The target was dUTP diphosphatase, with this sequence: MDRLLVDNQILIKVLKLHPEAVLPTRATPGSAGFDLYAIESAELKPLPGGTSLRTGIAVELPPGYELQVRGRSGLAFNNDILVHVGTIDQDFRGEILVRAWNLGAEPLVIKKGDRIAQVVIQKIIPGQMVEVNELGQSERGTGGFGHTGQ

The starting design was a 93-residue minibinder: GRLYTPEQREALFELLKEMAEQFSPEQFEELLRHVFRRVYMSPEEKRALLQRLQAHRRDDEAFREAFEENPDELEAEIEELENDPEYQARARQ

In silico complex, binder last:
């Protein structure tokens, strides 16, 4: 068994590309996500514009894992910000950027140190689809589609 | 007034098309619910947006799956926002 999993924790190596970069921190008690922080101030103009926000960090994931970048329901500082969901692949070593759009009518200012997105650690489970001519019986049979069912 | 311009509505449509490629069907439905609560669009414009997204379903499998799972819920959300005083105050300022 991999010793990194003994404590139910996965270690993500984080390289600060700037001394003032902030390590991702857990978003809330009980949350699986870690907040990403802006390394510099930026202005988000209303649509149609979009902005790439810098975090000043790069990461190294252990084999078999990825990070998923997502917005929070109601971003910590403003609900008008829409964050692009994306995947940080296990072999990506560049600066993590967060692409965001302002759905509001007025420009918004993101300040250095603001929380701008979160990442979730996700295990990649290998799998294979196998075609069969029939399925085994279950308590529900075909009546419970895959709710297995509904 | 305060409503999005045609350019802004077109930009929103293109953004949603791009995001659908990266969201699961469930995530995309949640995205649309969030978007409809924040945008400056009339109910008619929101319905037109839904129709445009639905028209793309045969050419974009991710869009099609998300749209077919929850179209009635999105229609209901559009109608309920018309009766939400907080939303109406924000949208008409």
């Amino acid at each position: 068994m991999d010793r990194l999993l003994v404590d139910n924790q996965i270690l993500i190596k984080v390289l600060k590309l700037h001394p003032e970069a902030v390590l991702p921190t857990r978003a809330t008690p009980g949350s699986a996500g870690f907040d990403l922080y802006a390394i510099e101030s930026a202005e988000l103009k209303p649509l149609p514009g979009g902005t790439s926000l810098r975090t000043g960090i790069a990461v190294e994931l252990p084999p078999g894992y990825e990070l998923q970048v997502r917005g929070r329901s109601g971003l910590a500082f403003n609900n008008d910000i829409l964050v692009h969901v994306g995947t940080i692949d296990q072999d990506f070593r560049g600066e993590i950027l967060v692409r965001a759009w302002n759905l509001g009518a007025e420009p918004l200012v993101i300040k250095k140190g603001d929380r701008i997105a979160q990442v979730v650690i996700q295990k990649i489970i290998p799998g294979q689809m196998v075609e069969v001519n029939e399925l085994g019986q279950s308590e529900r049979g075909t009546g419970g589609f895959g709710h297995t069912g509904q | 007034g305060r409503l999005y311009t045609p350019e802004q509505r077109e930009a929103l449509f293109e953004l949603l098309k791009e995001m659908a490629e990266q969201f699961s069907p469930e995530q995309f439905e949640e995205l649309l619910r969030h978007v409809f609560r924040r945008v400056y669009m009339s109910p008619e414009e929101k319905r037109a947006l839904l129709q445009r997204l639905q028209a793309h379903r045969r050419d974009d499998e991710a869009f099609r799956e998300a749209f077919e799972e929850n179209p009635d819920e999105l229609e209901a959300e559009i109608e309920e926002l018309e009766n939400d005083p907080e939303y109406q105050a924000r949208a008409r300022q």

The site combined the target's strand residues Leu82 and Trp101 with loops carrying nonpolar Leu47, Pro48, Val85 and Leu103 and polar Asn79, Asp80 and His84. The binder met it mainly through helices 1 and 2 and their neighbouring loops. Every structure and binding effect described here was computed rather than measured. Each round mutated the incumbent, the best design so far, and mutations were carried forward only if the variant beat it.

In round 1, E18D/M19R sharply lowered predicted affinity. On the binder's helix 1, Glu18 had formed a salt bridge with target Arg99, and Met19 had rested against target Leu82 and His84. The variant could not be placed reliably. A shorter acid and a charge beside leucine were both plausible costs, but the pairing left them inseparable.

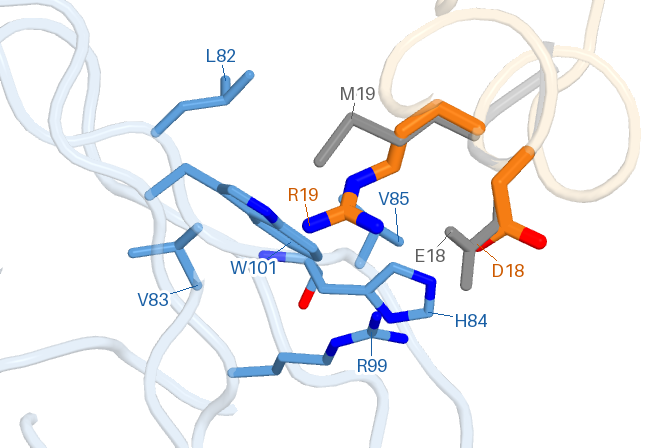
E18D/M19R is overlaid on the earlier pose near target Leu82, His84 and Arg99, with old side chains gray, new ones orange and target residues blue. Here and below, any dashes link polar atoms that lie close in one sampled model; some don't hold up in repeat predictions, and the text doesn't count them.

The verdict on E18N/M19I in round 2 was essentially unchanged predicted binding. The binder shifted, and Asn18 traded the salt bridge for hydrogen bonds to target His84 and the Val85 backbone, while Ile19 lay against target Leu82 and Val85. Helix 2 gained contact with target Ala76 and Phe77 but lost contacts with Asn79. Gains and losses apparently balanced, and the incumbent stayed.

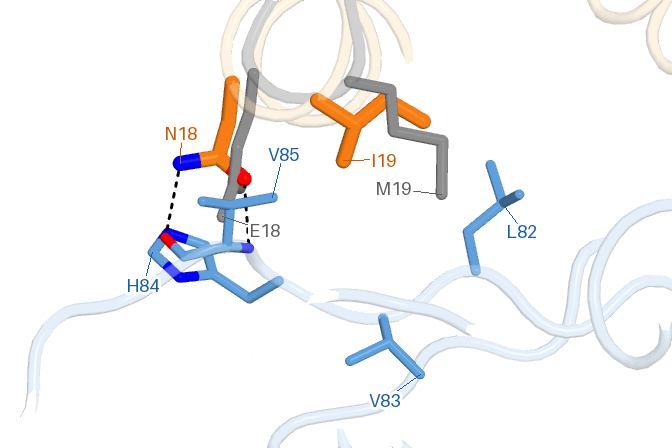
E18N/M19I appears near target Leu82, His84 and Val85, with the old binder overlaid on the new pose.

Round 3's E7W/H34Q variant was predicted to bind less tightly than the incumbent. Glu7 on helix 1 had only grazed target Pro48, whereas His34 on helix 2 had hydrogen-bonded to the backbone of target Asn79. No dependable pose emerged, so the cost could have come from the bulky tryptophan, a disturbed hydrogen bond or both.

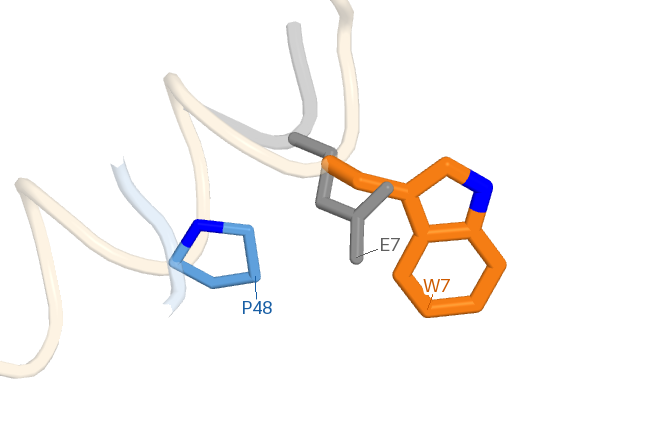
E7W is shown beside target Pro48.

In round 4, the computed outcome of L15K/M19Y was a large loss of binding. Binder Leu15, on helix 1, had covered target Leu82 and Trp101, with Met19 sharing Leu82 one turn along. The variant's position was uncertain. Burying a lysine means stripping water from its charge, and a rigid tyrosine may not have fitted where flexible methionine had.

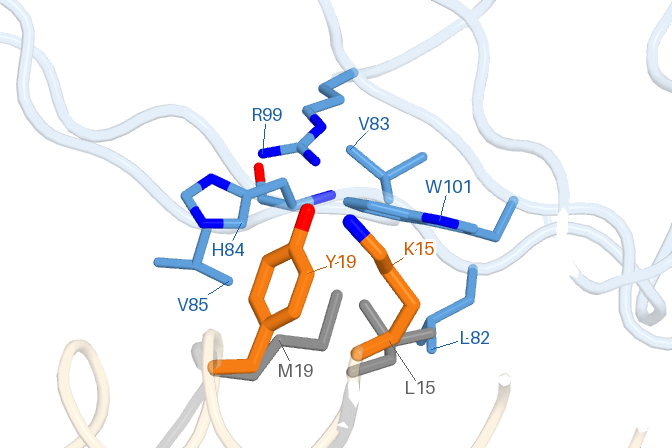
L15K/M19Y is overlaid on the earlier pose near target Leu82, His84 and Trp101.

Y4W, in round 5, lowered predicted affinity. Tyr4, in the binder's opening loop, had leaned on target Leu47 and hydrogen-bonded to the backbone of Leu103. In the shifted pose, Trp4 merely brushed target Leu103 and Gly104. A larger aromatic side chain apparently could not replace tyrosine's combination of ring and hydroxyl.

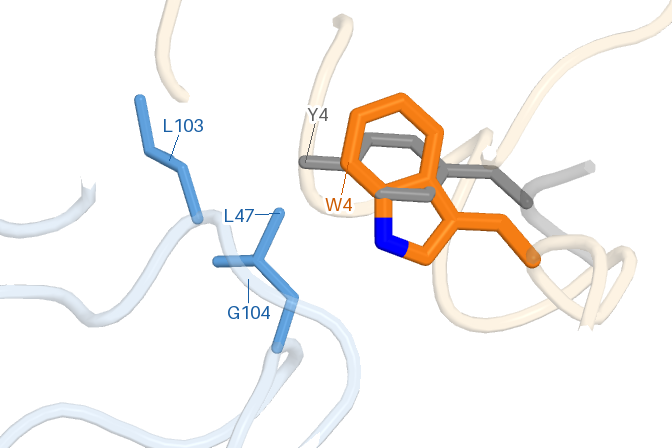
Y4W is shown with target Leu47, Leu103 and Gly104.

The verdict on L12F/R38D in round 6 was greatly reduced predicted binding. Leu12 on helix 1 had hardly reached target Leu47 and Leu103, but Arg38 on helix 2 had contacted target Asn79 and formed a salt bridge with Asp80. The variant had no trustworthy pose. Repulsion between aspartates was a likely cause, although the larger Phe12 may have contributed.

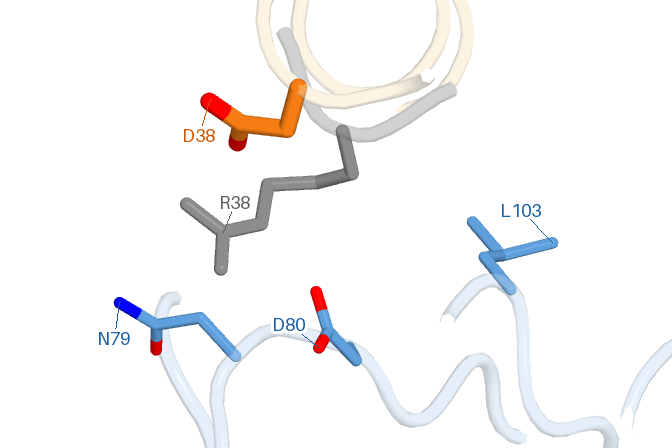
R38D is overlaid on the earlier pose near target Asn79, Asp80 and Leu103.

Round 7's Y4A variant was expected to bind far less tightly than the incumbent. Alanine removed both the ring that had met target Leu47 and the hydroxyl suited to bonding with the Leu103 backbone, and no clear binding mode remained. As a lone mutation, it pointed to binder Tyr4 as an anchor.

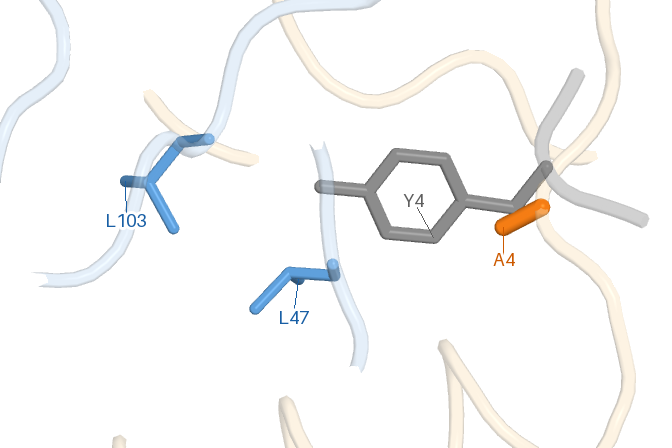
Y4A is shown with target Leu47 and Leu103.

In round 8, the modelled outcome of Y4N/F23Y was a steep loss of binding. Asparagine was probably too short and polar to do Tyr4's job, while the other mutation added a hydroxyl to binder Phe23, a loop residue lying against target Val85. The complex was poorly defined, and since losing Tyr4 could have sufficed, little could be concluded about Tyr23.

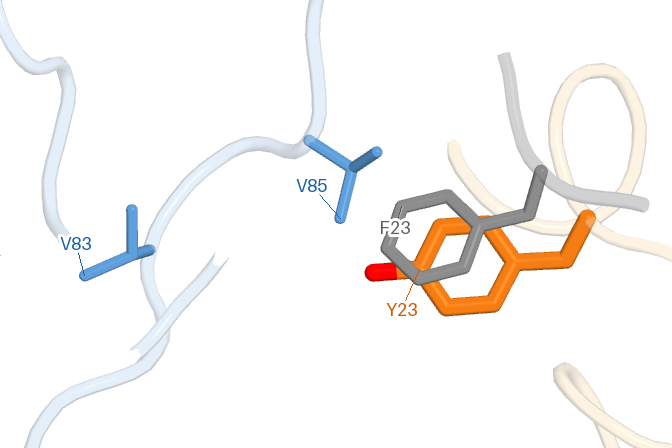
F23Y is shown with target Val83 and Val85.

Q8D/A11S, in round 9, cut predicted affinity severely. On helix 1, Gln8 had touched target Leu47 and hydrogen-bonded to its backbone, and Ala11 had sat against target Pro48. No convincing pose resulted. A shorter, charged side chain and a new hydroxyl may both have suited this nonpolar loop poorly.

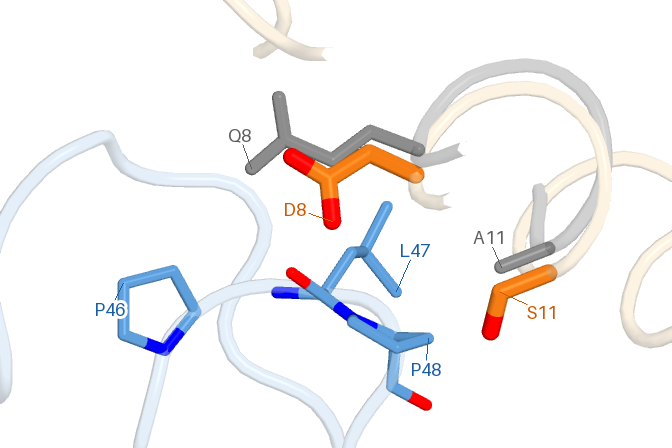
Q8D/A11S is overlaid on the earlier pose beside target Pro46, Leu47 and Pro48.

The verdict on Y4I/Q22Y in round 10 was much weaker predicted binding. Isoleucine kept binder position 4 hydrophobic but offered no side-chain hydrogen bond, and a bulky ring replaced Gln22 on helix 1, which had bonded to target His84. The variant's placement was unreliable. The result fitted a need for Tyr4 without isolating either mutation.

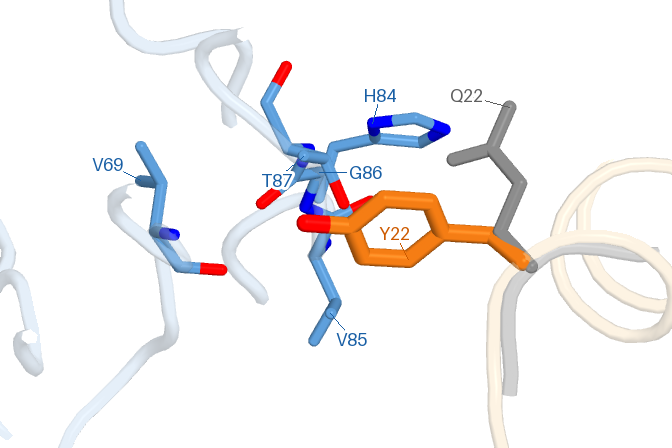
Q22Y is overlaid on the earlier pose near target His84, Val85 and Gly86.

Round 11's H34W variant was predicted to bind more tightly than the incumbent. Binder His34 had offered a hydrogen bond to the backbone of target Asn79, whereas Trp34 spread across Asn79, Ile81, Leu82 and Leu103. Neighbouring binder Val35 also gained contact with target Leu103. Covering this largely hydrophobic patch with a broad indole ring seemingly outweighed the lost bond, and H34W was carried forward.

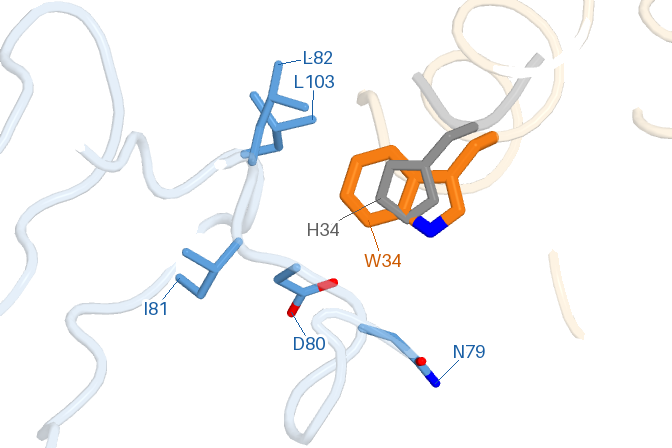
H34W is shown with target Asn79, Ile81, Leu82 and Leu103.

In round 12, the computed outcome of L15P/F23I was a large loss against the new incumbent. Binder Leu15 had contacted target Leu82 and Trp101, and Phe23 had contacted target Val85, but their replacements could not be located with confidence. Proline lacks the backbone hydrogen needed within a helix, so it may have distorted helix 1. The share due to Ile23 was unknown.

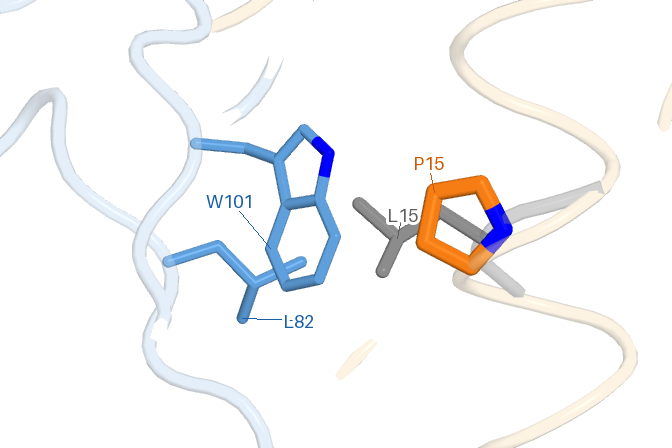
L15P is overlaid on the earlier pose beside target Leu82 and Trp101.

L12I/L15A, in round 13, greatly lowered predicted affinity. Binder Leu12 had been peripheral, so suspicion fell on Ala15, probably too small to cover target Leu82 and Trp101 as leucine had. With no reliable pose, however, an effect of the differently branched Ile12 could not be excluded.

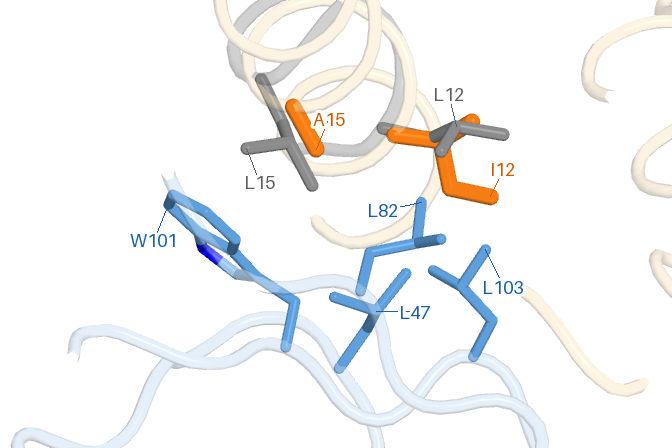
L12I/L15A is shown with target Leu47, Leu82, Trp101 and Leu103.

The verdict on V35W in round 14 was reduced predicted binding. Trp35 on helix 2 met target Leu103 just as valine had, but the binder moved. Its Tyr4, Leu12 and Met19 gained contacts, while its Leu15 and Trp34 left target Leu82 and its Arg90 lost a salt bridge to target Asp80. The added bulk seemed to push the interface into a poorer fit.

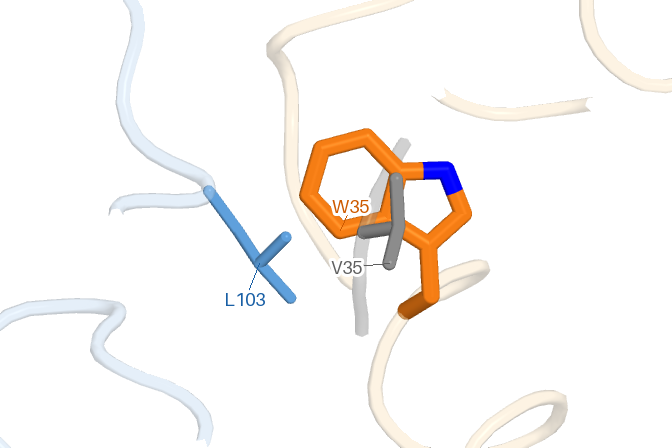
V35W is shown beside target Leu103.

Round 15's V35Y/Y40L variant was expected to bind much less tightly than the incumbent. Binder Val35 had touched target Leu103, and Tyr40, in the loop after helix 2, had lain over target Gly104 and Ala105. The new arrangement was unresolved. Another large ring at position 35 may have caused crowding, and leucine lacked the flat face that lets tyrosine lie along an exposed backbone.

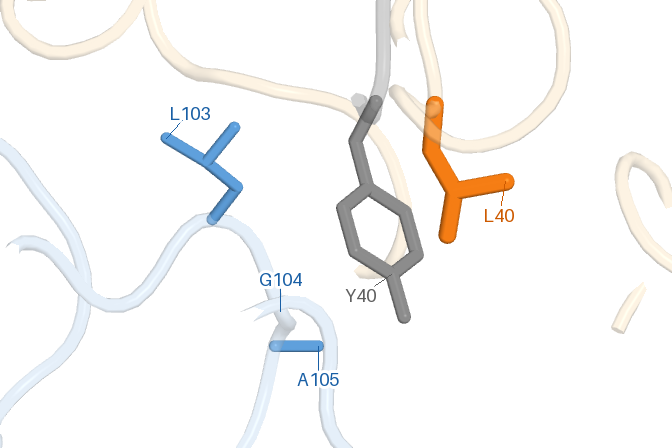
Y40L is shown with target Leu103, Gly104 and Ala105.

In round 16, the modelled outcome of M19Q/Q88N was an improvement in binding. In the incumbent, Met19 had contacted target Leu82. Gln19 instead hydrogen-bonded to target His84 and nestled against it and Trp101. Binder Trp34 also reached target Asp80, while binder Glu7 and Leu15 left Pro48 and Leu82, respectively. Position 88, on helix 6, made no steady target contact before or after. Glutamine's polar tip at position 19 was therefore the likelier explanation, though it was not tested alone, and both mutations were kept.

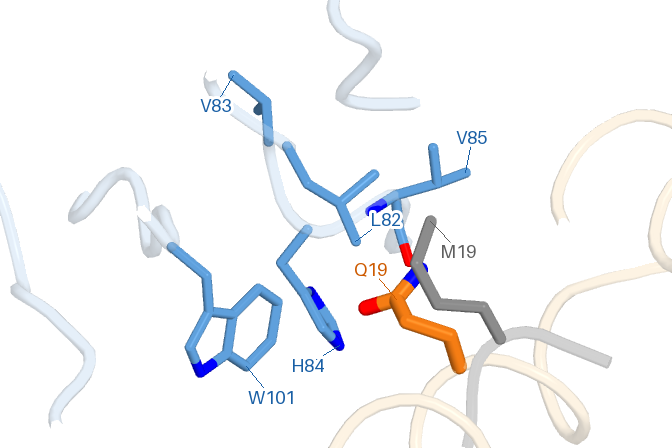
M19Q is shown with target Leu82, His84, Val85 and Trp101.

L15I/F23Q, in round 17, raised predicted affinity. Both binder positions kept their partners, with Ile15 against target Trp101 and Gln23 against target Val85. Binder Trp34 and Arg38 transferred packing from target Asp80 to Asn79, Arg38 gained a hydrogen bond to that residue's backbone, and binder Glu18 lost its bridge to Arg99. Isoleucine preserved hydrophobic character, and the binder may have settled more snugly, but the contacts did not show which mutation helped. Both joined the incumbent.

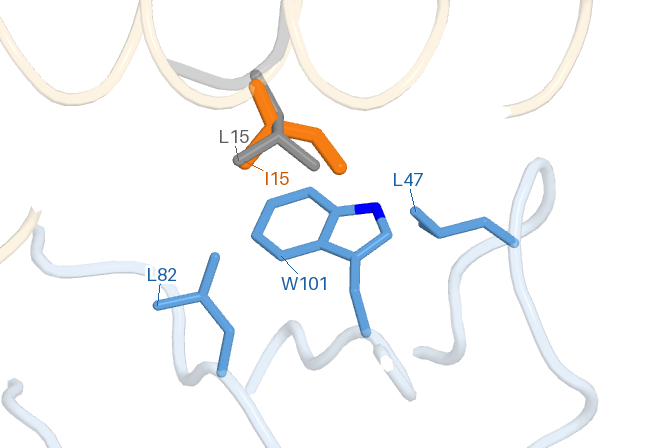
L15I appears near target Leu47, Leu82 and Trp101, with the old binder overlaid on the new pose.

The verdict on A91I in round 18 was about the same predicted binding. Neither side chain at this helix 6 position made lasting contact with the target. Adjacent Arg90 lost its salt bridge to target Asp80 without evident cost, suggesting that this bridge contributed little. The incumbent stayed.

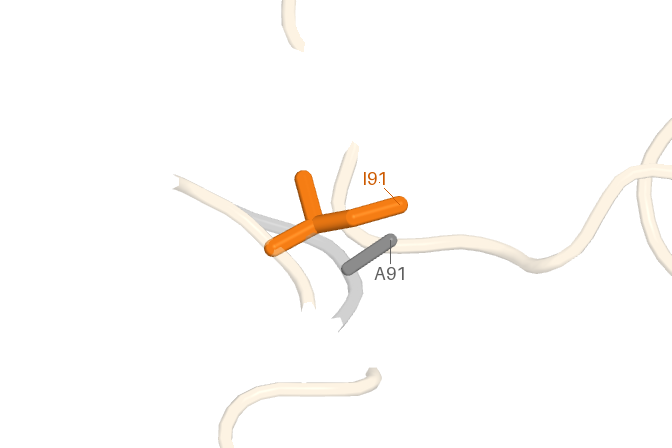
A91I is shown with no target residue close enough to draw.

The best design overall came from round 17, carried L15I/M19Q/F23Q/H34W/Q88N, and was predicted to bind far better than the start, with a confidently modelled interface: GRLYTPEQREALFEILKEQAEQQSPEQFEELLRWVFRRVYMSPEEKRALLQRLQAHRRDDEAFREAFEENPDELEAEIEELENDPEYNARARQ

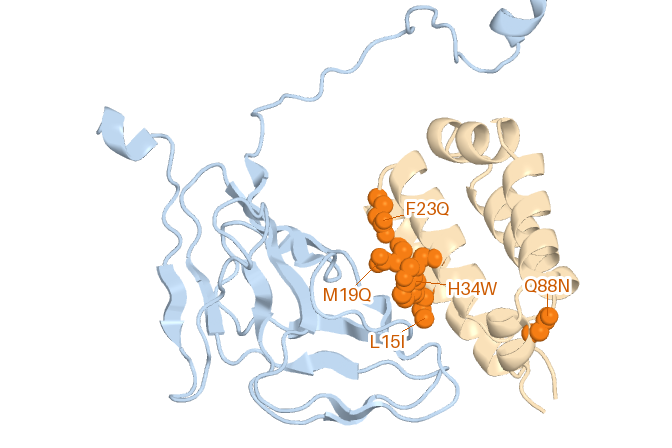
The whole final complex is shown with the target pale blue, the binder pale orange and side chains differing from the start as orange spheres.

Taken together, the predictions favored hydrophobic cover of the site, supported by hydrogen bonds to the target's loops. The clearest preferences, each isolated by single mutations, were tyrosine at binder position 4, spanning target Leu47 and the Leu103 backbone; tryptophan at 34, over target Asn79, Ile81, Leu82 and Leu103; and compact valine at 35, beside Leu103.

Paired mutations gave more tentative support to leucine or isoleucine at binder position 15 against target Trp101, and to glutamine at 19 and 23 near target His84 and Val85. In the final model, binder Gln19 hydrogen-bonded to the Val85 backbone, Glu18 bonded to His84, and Gln22 and Gln23 rested on Val85. With the same caution, the predictions favored keeping binder Gln8 and Ala11 at target Leu47 and Pro48, Arg38 near target Asn79 and Asp80, and Tyr40 over target Gly104 and Ala105. They argued against replacing Tyr4 or putting a large ring at 35, and against variants carrying an acid at 8 or 38, arginine or tyrosine at 19, or a charged, tiny or helix-breaking residue at 15.